# Changes to a minibinder against a Novosphingobium globin

The target was a globin from Novosphingobium, possibly one domain of the protein.

Target sequence: MEQPSPVPDTPYHRLGGAPVFEAIANRFYDLMDSDPAYAELRAMHAADLAPMRASLPKFLAGWAGGPRDWFEANPGRCMVSLHAPFTIEALTANQWADAMERAITDVAPEPAEIATSMREVLGRLARGMGR

Starting binder: MTEEERAYRGHMLLLEARLELILLSRPKSASDERIDRLFAQAREDARANMGESPEADALVEEYRRRAHERKRQ

Backbone model:
Amino acid sequence: MEQPSPVPDTPYHRLGGAPVFEAIANRFYDLMDSDPAYAELRAMHAADLAPMRASLPKFLAGWAGGPRDWFEANPGRCMVSLHAPFTIEALTANQWADAMERAITDVAPEPAEIATSMREVLGRLARGMGR
Amino acid sequence: MTEEERAYRGHMLLLEARLELILLSRPKSASDERIDRLFAQAREDARANMGESPEADALVEEYRRRAHERKRQ
């Protein structure tokens, strides 16, 4: 059976590509903006979330093996570490992880087993930054 | 910890998170060559993000070995 060219088998593609990652990012910021459980995390962000809504799905896409637009526009930067010493403490790291876990759950990308793995990996990553 | 040390650690955390996701999400029937391309891409992306890093290279190779072992099981 011939594999479609040029579709890669990356986690990005397997989870549904750009529309899924955009949905996850937008749900994440909807939760952060509306749920008082994330009030401390929200206070660390600018009043206008539009730039973050644009950048987060690109970051996640490149991290997962998809297009690297964010990384190419931000050479030498690490989105995760740029916030660690000044903006991410255990409380807000846990809020970030929780909101992301809920966003992935709410979008429910398929396959569910891989979506669960991404939820677990991102939750662990975010909580590992908080200190 | 310096900003440079934090950035390096951040890139290593991002890399390991990606490698774990590749291991768990790879296509079930993927050939060894397709699996190796996934890990090779991750290695090249890490190099683009953080420069040369023997630690990162070793981590990628360890996950690549795990992926091939799990496939044969």

All structures and binding outcomes here came from computed predictions, not measurements.

## R18T, L24W, S25Q and R34F

The binder's Arg18 and Leu24 rested on target Trp63 and Ser117. Its Ser25 touched target Arg14 and Ile114, and its Arg34 paired with target Asp9. The variant scored far below the starting design, which remained the template. No reliable complex emerged to reveal which change was responsible.

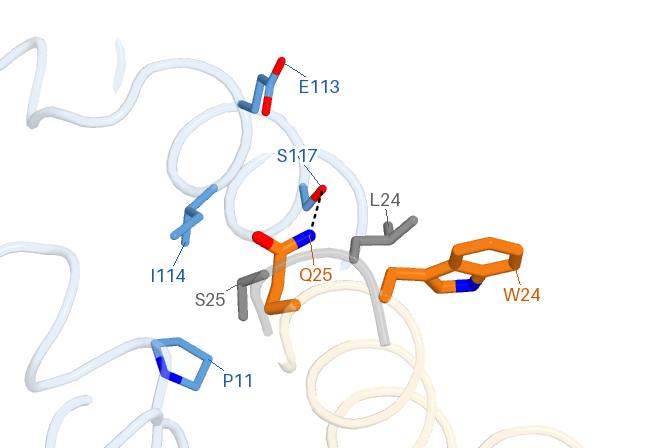
S25Q and L24W near target Ile114 and Ser117, with old side chains gray, new ones orange and target residues blue. Only one of the repeated predictions is pictured each time, with dashes for its possible hydrogen bonds; the description keeps to bonds found in a majority of the models.

## H11E, A17E, L21A and P27Q

Binder Leu21 sat among target Pro11, Trp63, Ser117 and Met118, while binder His11, Ala17 and Pro27 met target Cys78, Trp63 and Asp9. These changes were expected to hurt greatly. The binder's placement became uncertain, plausibly because a nonpolar patch lost its leucine and gained a neighboring charge.

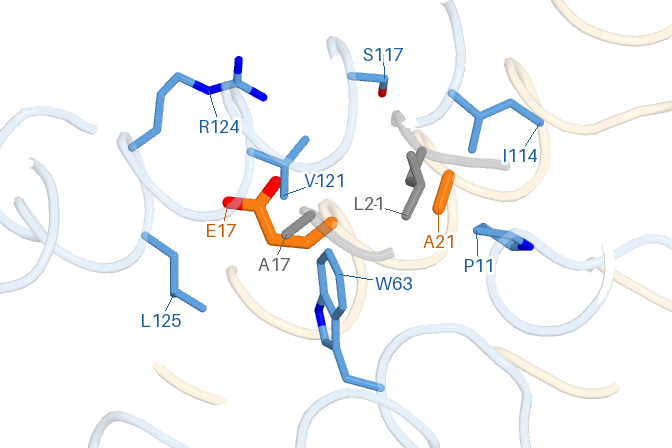
L21A and A17E near target Pro11, Trp63 and Ser117.

## I22W and R34S

Binder Ile22 touched target Pro11, and binder Arg34 formed a salt bridge with target Asp9. Weaker binding was predicted for the variant. The tryptophan also reached target Ala64, and the serine hydrogen-bonded to Asp9. The binder shifted, perhaps to accommodate the bulky ring, and its Ala17 left target Trp63.

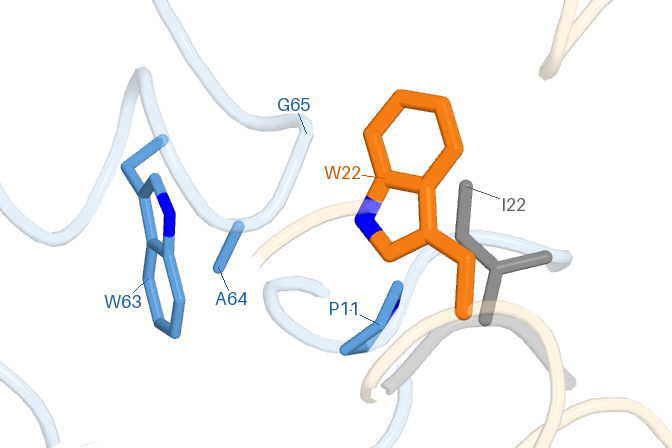
I22W beside target Pro11, Trp63 and Ala64.

## R37A and Q41H

On the binder's second helix, Arg37 lacked a steady partner and Gln41 hydrogen-bonded to the backbone of target Gly65. This variant scored above the template and replaced it. Both new residues lay against target Pro8, with the histidine also touching Gly65. A methyl group and a flat ring may have suited this proline-bearing loop.

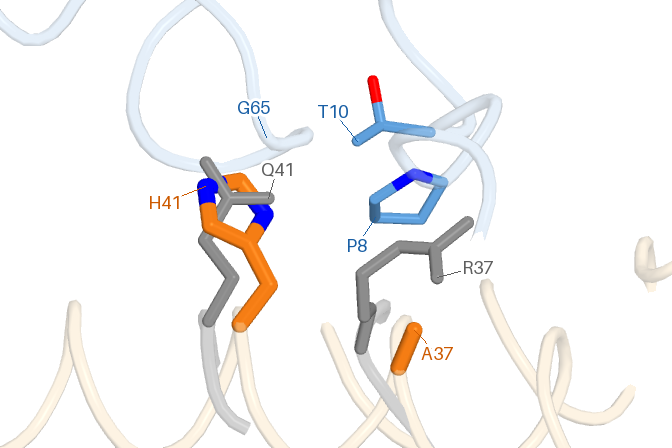
Q41H and R37A beside target Pro8, Thr10 and Gly65.

## E20Q, S25R and R26K

Binder Glu20 paired with target Arg124, binder Ser25 met target Arg14 and Ile114, and binder Arg26 grazed that same Arg14. The variant was predicted to bind more weakly. Glutamine reduced the salt bridge to a hydrogen bond, and the new arginine brought positive charge beside target Arg14. Either could have been costly.

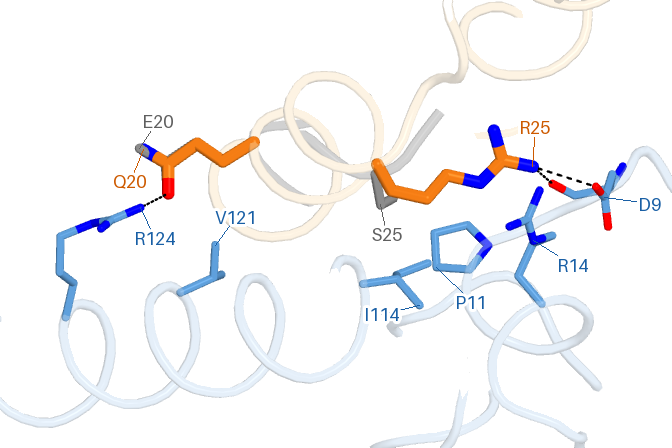
S25R and E20Q near target Arg14, Ile114 and Arg124.

## L14I and A17V

Binder Leu14 nestled among target Phe59, Trp63, Cys78 and Val80, and binder Ala17 shared Trp63. The pair scored far below the template. Isoleucine lost Cys78 and Val80, although valine gained target Val121 and Leu125. Both residues branch close to the backbone, which may have suited neither the helix nor its close fit.

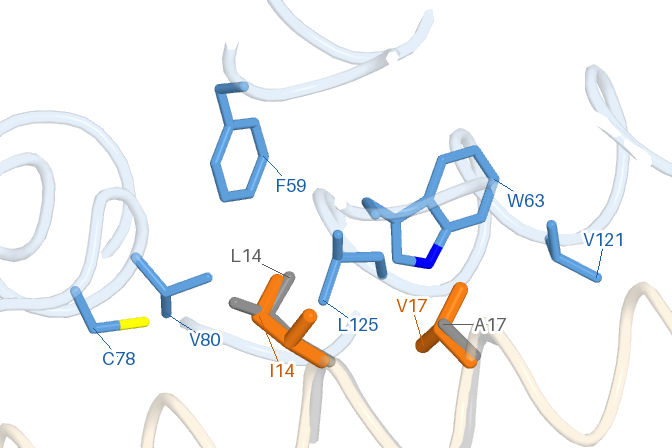
L14I and A17V among target Phe59, Trp63 and Leu125.

## R18Y, R34N and N49W

Binder Arg18 lay on target Trp63 and Ala64, hydrogen-bonding to the former's backbone. Binder Arg34 skimmed target Asp9, and binder Asn49 met target Arg68 and Phe71. The variant scored about level with the template, which was retained. Both new rings touched Trp63, while the new asparagine had no steady partner. Aromatic packing possibly offset lost hydrogen bonds.

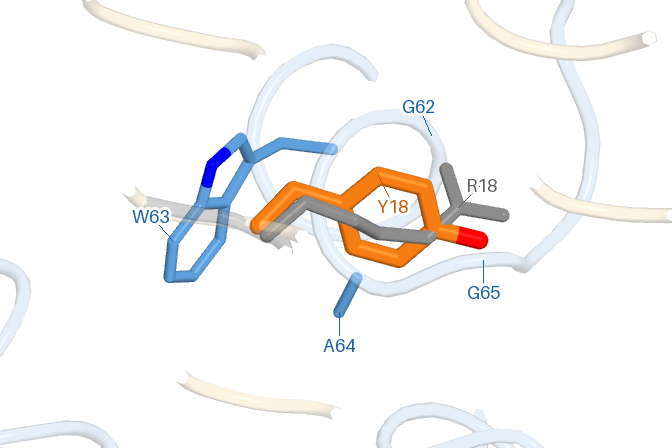
R18Y beside target Trp63, Ala64 and Gly65.

## I22K and N49Y

Binder Ile22 covered target Pro11, and binder Asn49 hydrogen-bonded to target Arg68 beside Phe71. Much weaker binding was predicted, with no dependable arrangement of the chains. Since a variant with a large ring at position 49 had been tolerated, lysine's charge beside the nonpolar proline seemed the likelier cause.

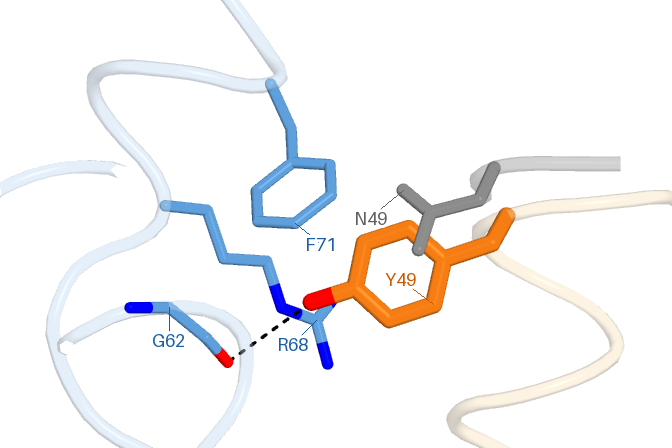
N49Y near target Gly62, Arg68 and Phe71.

## R6K, P27V and L38F

Binder Arg6 grazed target Ser81, binder Pro27 touched target Arg14, and binder Leu38 lay on target Pro8 and Thr10. Predicted to bind more tightly, the variant became the template. Phenylalanine spread across target Asp9, Thr10, Pro11 and Arg14, whereas lysine and valine made little or no contact. The broader ring may have helped, though it was not tested alone.

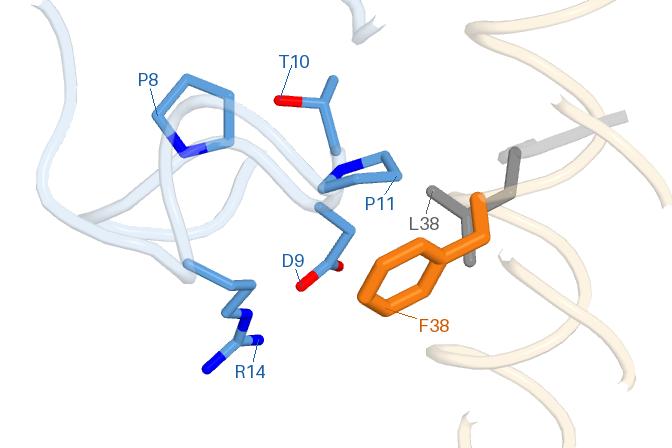
L38F beside target Asp9, Thr10, Pro11 and Arg14.

## L13F and A37L

Binder Leu13 brushed target Val80 and Leu125, while binder Ala37 rested on target Asp9. Together the changes were expected to hurt badly. Phenylalanine reached target Leu125, Gly128 and Met129, but the new leucine found no steady partner, and binder Arg18 lost its hydrogen bond to target Trp63. Added bulk may have unseated the helices.

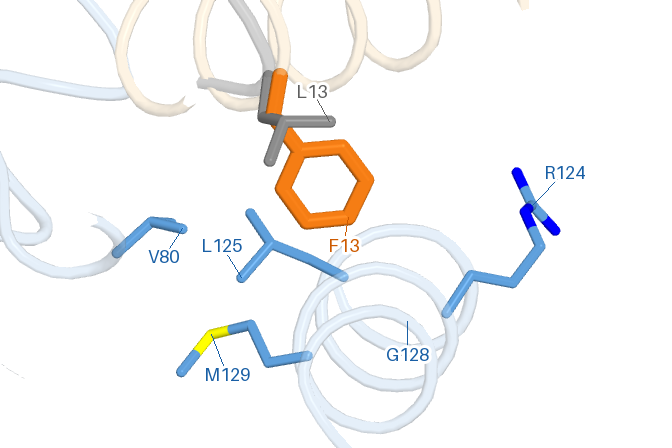
L13F near target Leu125, Gly128 and Met129.

## R18M, I22V, S25W and E33N

Binder Arg18 and Ser25 made hydrogen bonds with target Trp63 and Ser117, binder Ile22 touched target Pro11, and binder Glu33 had no lasting contact. The variant scored far below the template. It could not be placed confidently, so contacts offered no explanation.

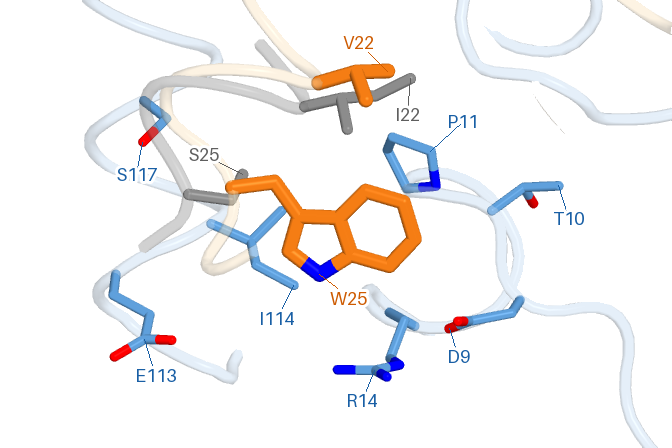
S25W and I22V near target Pro11, Ile114 and Ser117.

## A17S, R34E, F38L and N49D

Binder Ala17 touched target Trp63, binder Arg34 and Phe38 lay by target Asp9 and Arg14, and binder Asn49 hydrogen-bonded to target Arg68. Tighter binding was predicted, and all four changes entered the template.

The binder shifted, drawing its Leu14 off target Trp63. The serine hydrogen-bonded to that tryptophan, and the aspartate formed a salt bridge with target Arg68. The restored leucine met target Pro8 and Thr10. The new polar bonds perhaps outweighed repulsion between the glutamate and target Asp9.

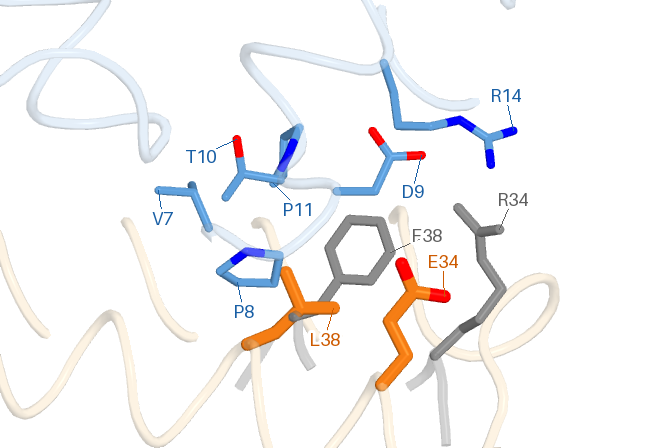
F38L and R34E beside target Pro8, Asp9 and Thr10.

## A7G, L14M, R18Q and R26E

Binder Ala7 skimmed the surface around target Cys78, and binder Leu14 touched target Phe59 and Cys78. Binder Arg18 and Arg26 hydrogen-bonded to the backbones of target Gly62 and Asp9. This variant scored far below the template. Methionine made more contacts and glutamate paired with target Arg14, but both backbone bonds vanished, which may have mattered more.

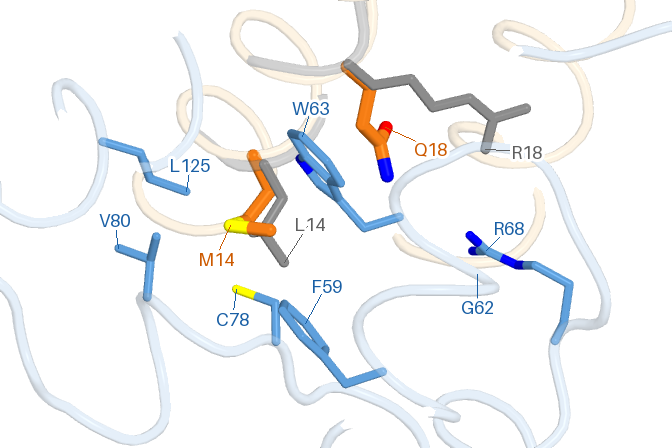
L14M and R18Q among target Phe59, Gly62 and Trp63.

## L13I, S17D, R18L and R26V

Binder Leu13 grazed target Leu125, while binder Ser17, Arg18 and Arg26 hydrogen-bonded to target Trp63, Gly62 and Asp9. The variant was predicted to bind far more weakly. Its position was unresolved, but replacing these donors and setting a charge against the tryptophan were plausible causes.

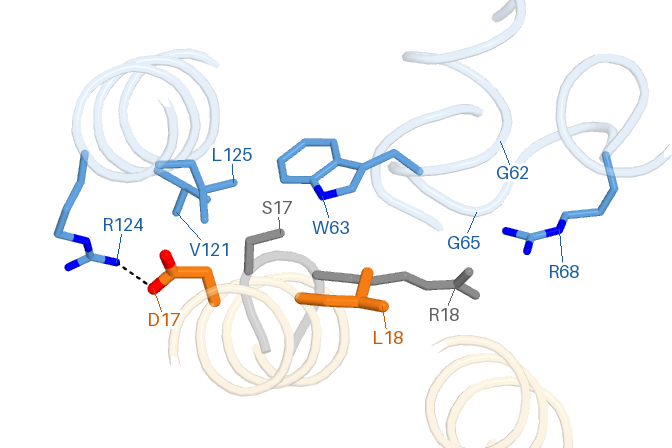
S17D and R18L near target Gly62, Trp63 and Leu125.

## A7R, S25M, R26M and A58R

Binder Ala7 brushed target Gly76, binder Ser25 touched target Ile114, and binder Arg26 held the backbone of target Asp9. Ala58, on the binder's third helix, had no steady partner. The combination was expected to hurt. Binder Arg7 settled on Gly76 and binder Met25 gained target Pro11 and Arg14, apparently too little to compensate for position 26 nearly losing contact.

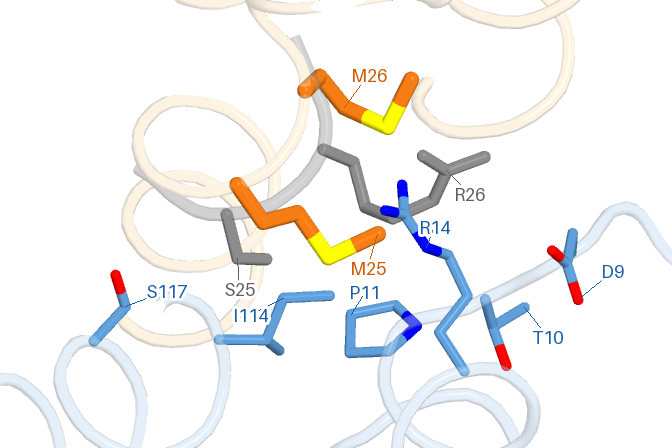
S25M and R26M near target Asp9, Arg14 and Ile114.

## L21F, S25M and A37R

Binder Leu21 occupied the patch around target Trp63 and Met118, while binder Ser25 and Ala37 touched target Ile114 and Pro8. The result scored far below the template. Phenylalanine and methionine both met target Pro11 and Ile114, possibly crowding out binder Arg26, which lost its backbone bond. The new arginine scarcely reached Pro8.

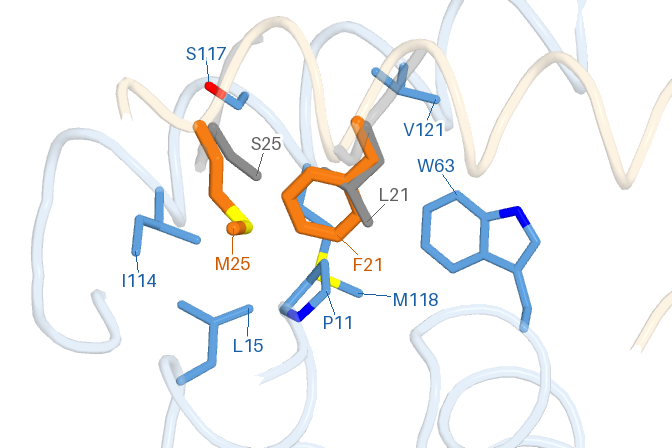
L21F and S25M among target Pro11, Trp63 and Ile114.

## G10I and S25L

Binder Gly10 lightly touched target Cys78, and binder Ser25 rested on target Ile114. The variant was predicted to bind more weakly. Isoleucine reached target Met79, Leu82, His83 and Met129, and leucine added target Pro11 and Arg14. However, binder His11 and Arg18 lost their packing against target Cys78 and Trp63, suggesting that new contacts displaced more useful ones.

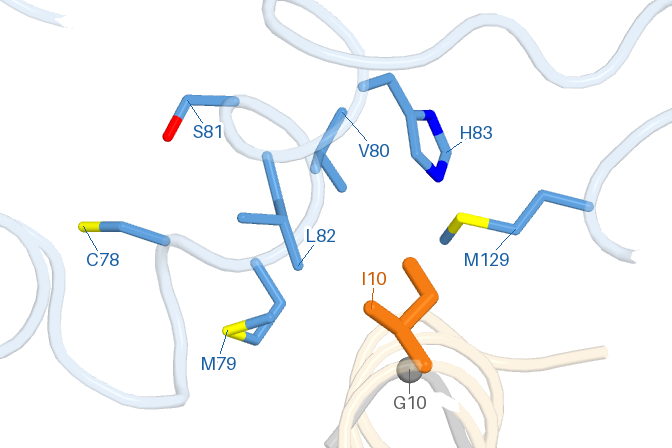
G10I near target Met79, Leu82, His83 and Met129.

## The resulting design and the target's preferences

The best design was the A17S, R34E, F38L and N49D variant, which inherited R6K, P27V, R37A and Q41H. It scored far above the start, with a confidently predicted interface.

Final binder: MTEEEKAYRGHMLLLESRLELILLSRVKSASDEEIDALFAHAREDARADMGESPEADALVEEYRRRAHERKRQ

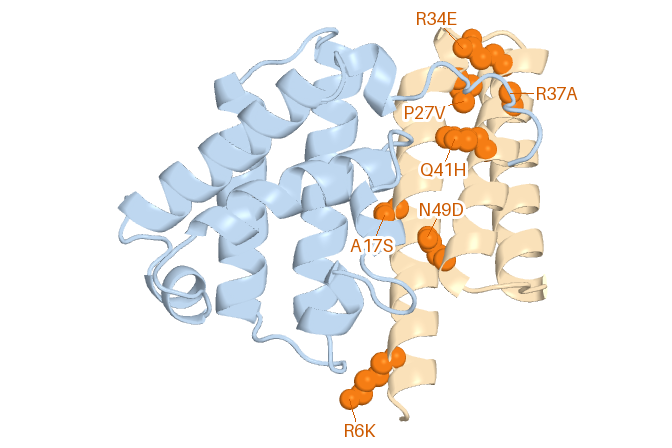
The final complex, with the target pale blue, the binder pale orange and side chains differing from the start as orange spheres.

Because changes always came in groups, preferences at single positions remained inferences. On the binder's first helix, the predictions favored leucine at 14 against target Phe59 and Cys78, and at 21 against target Pro11, Trp63 and Met118. They favored small residues at 17 and 25, and arginines at 18 and 26 that reached the target's backbone, although tyrosine was tolerated at 18.

On the second helix, they favored alanine at 37, leucine or phenylalanine at 38 and histidine at 41 along the target's Pro8 loop, with aspartates at 45 and 49 facing target Arg68.

The predictions disfavored variants that put an acid at binder position 17, enlarged Ser25 or Ala37, or replaced Leu14, Leu21 or Ile22. Larger side chains often added contacts in variants that scored lower, so a close fit preserving existing packing and hydrogen bonds appeared the better guide.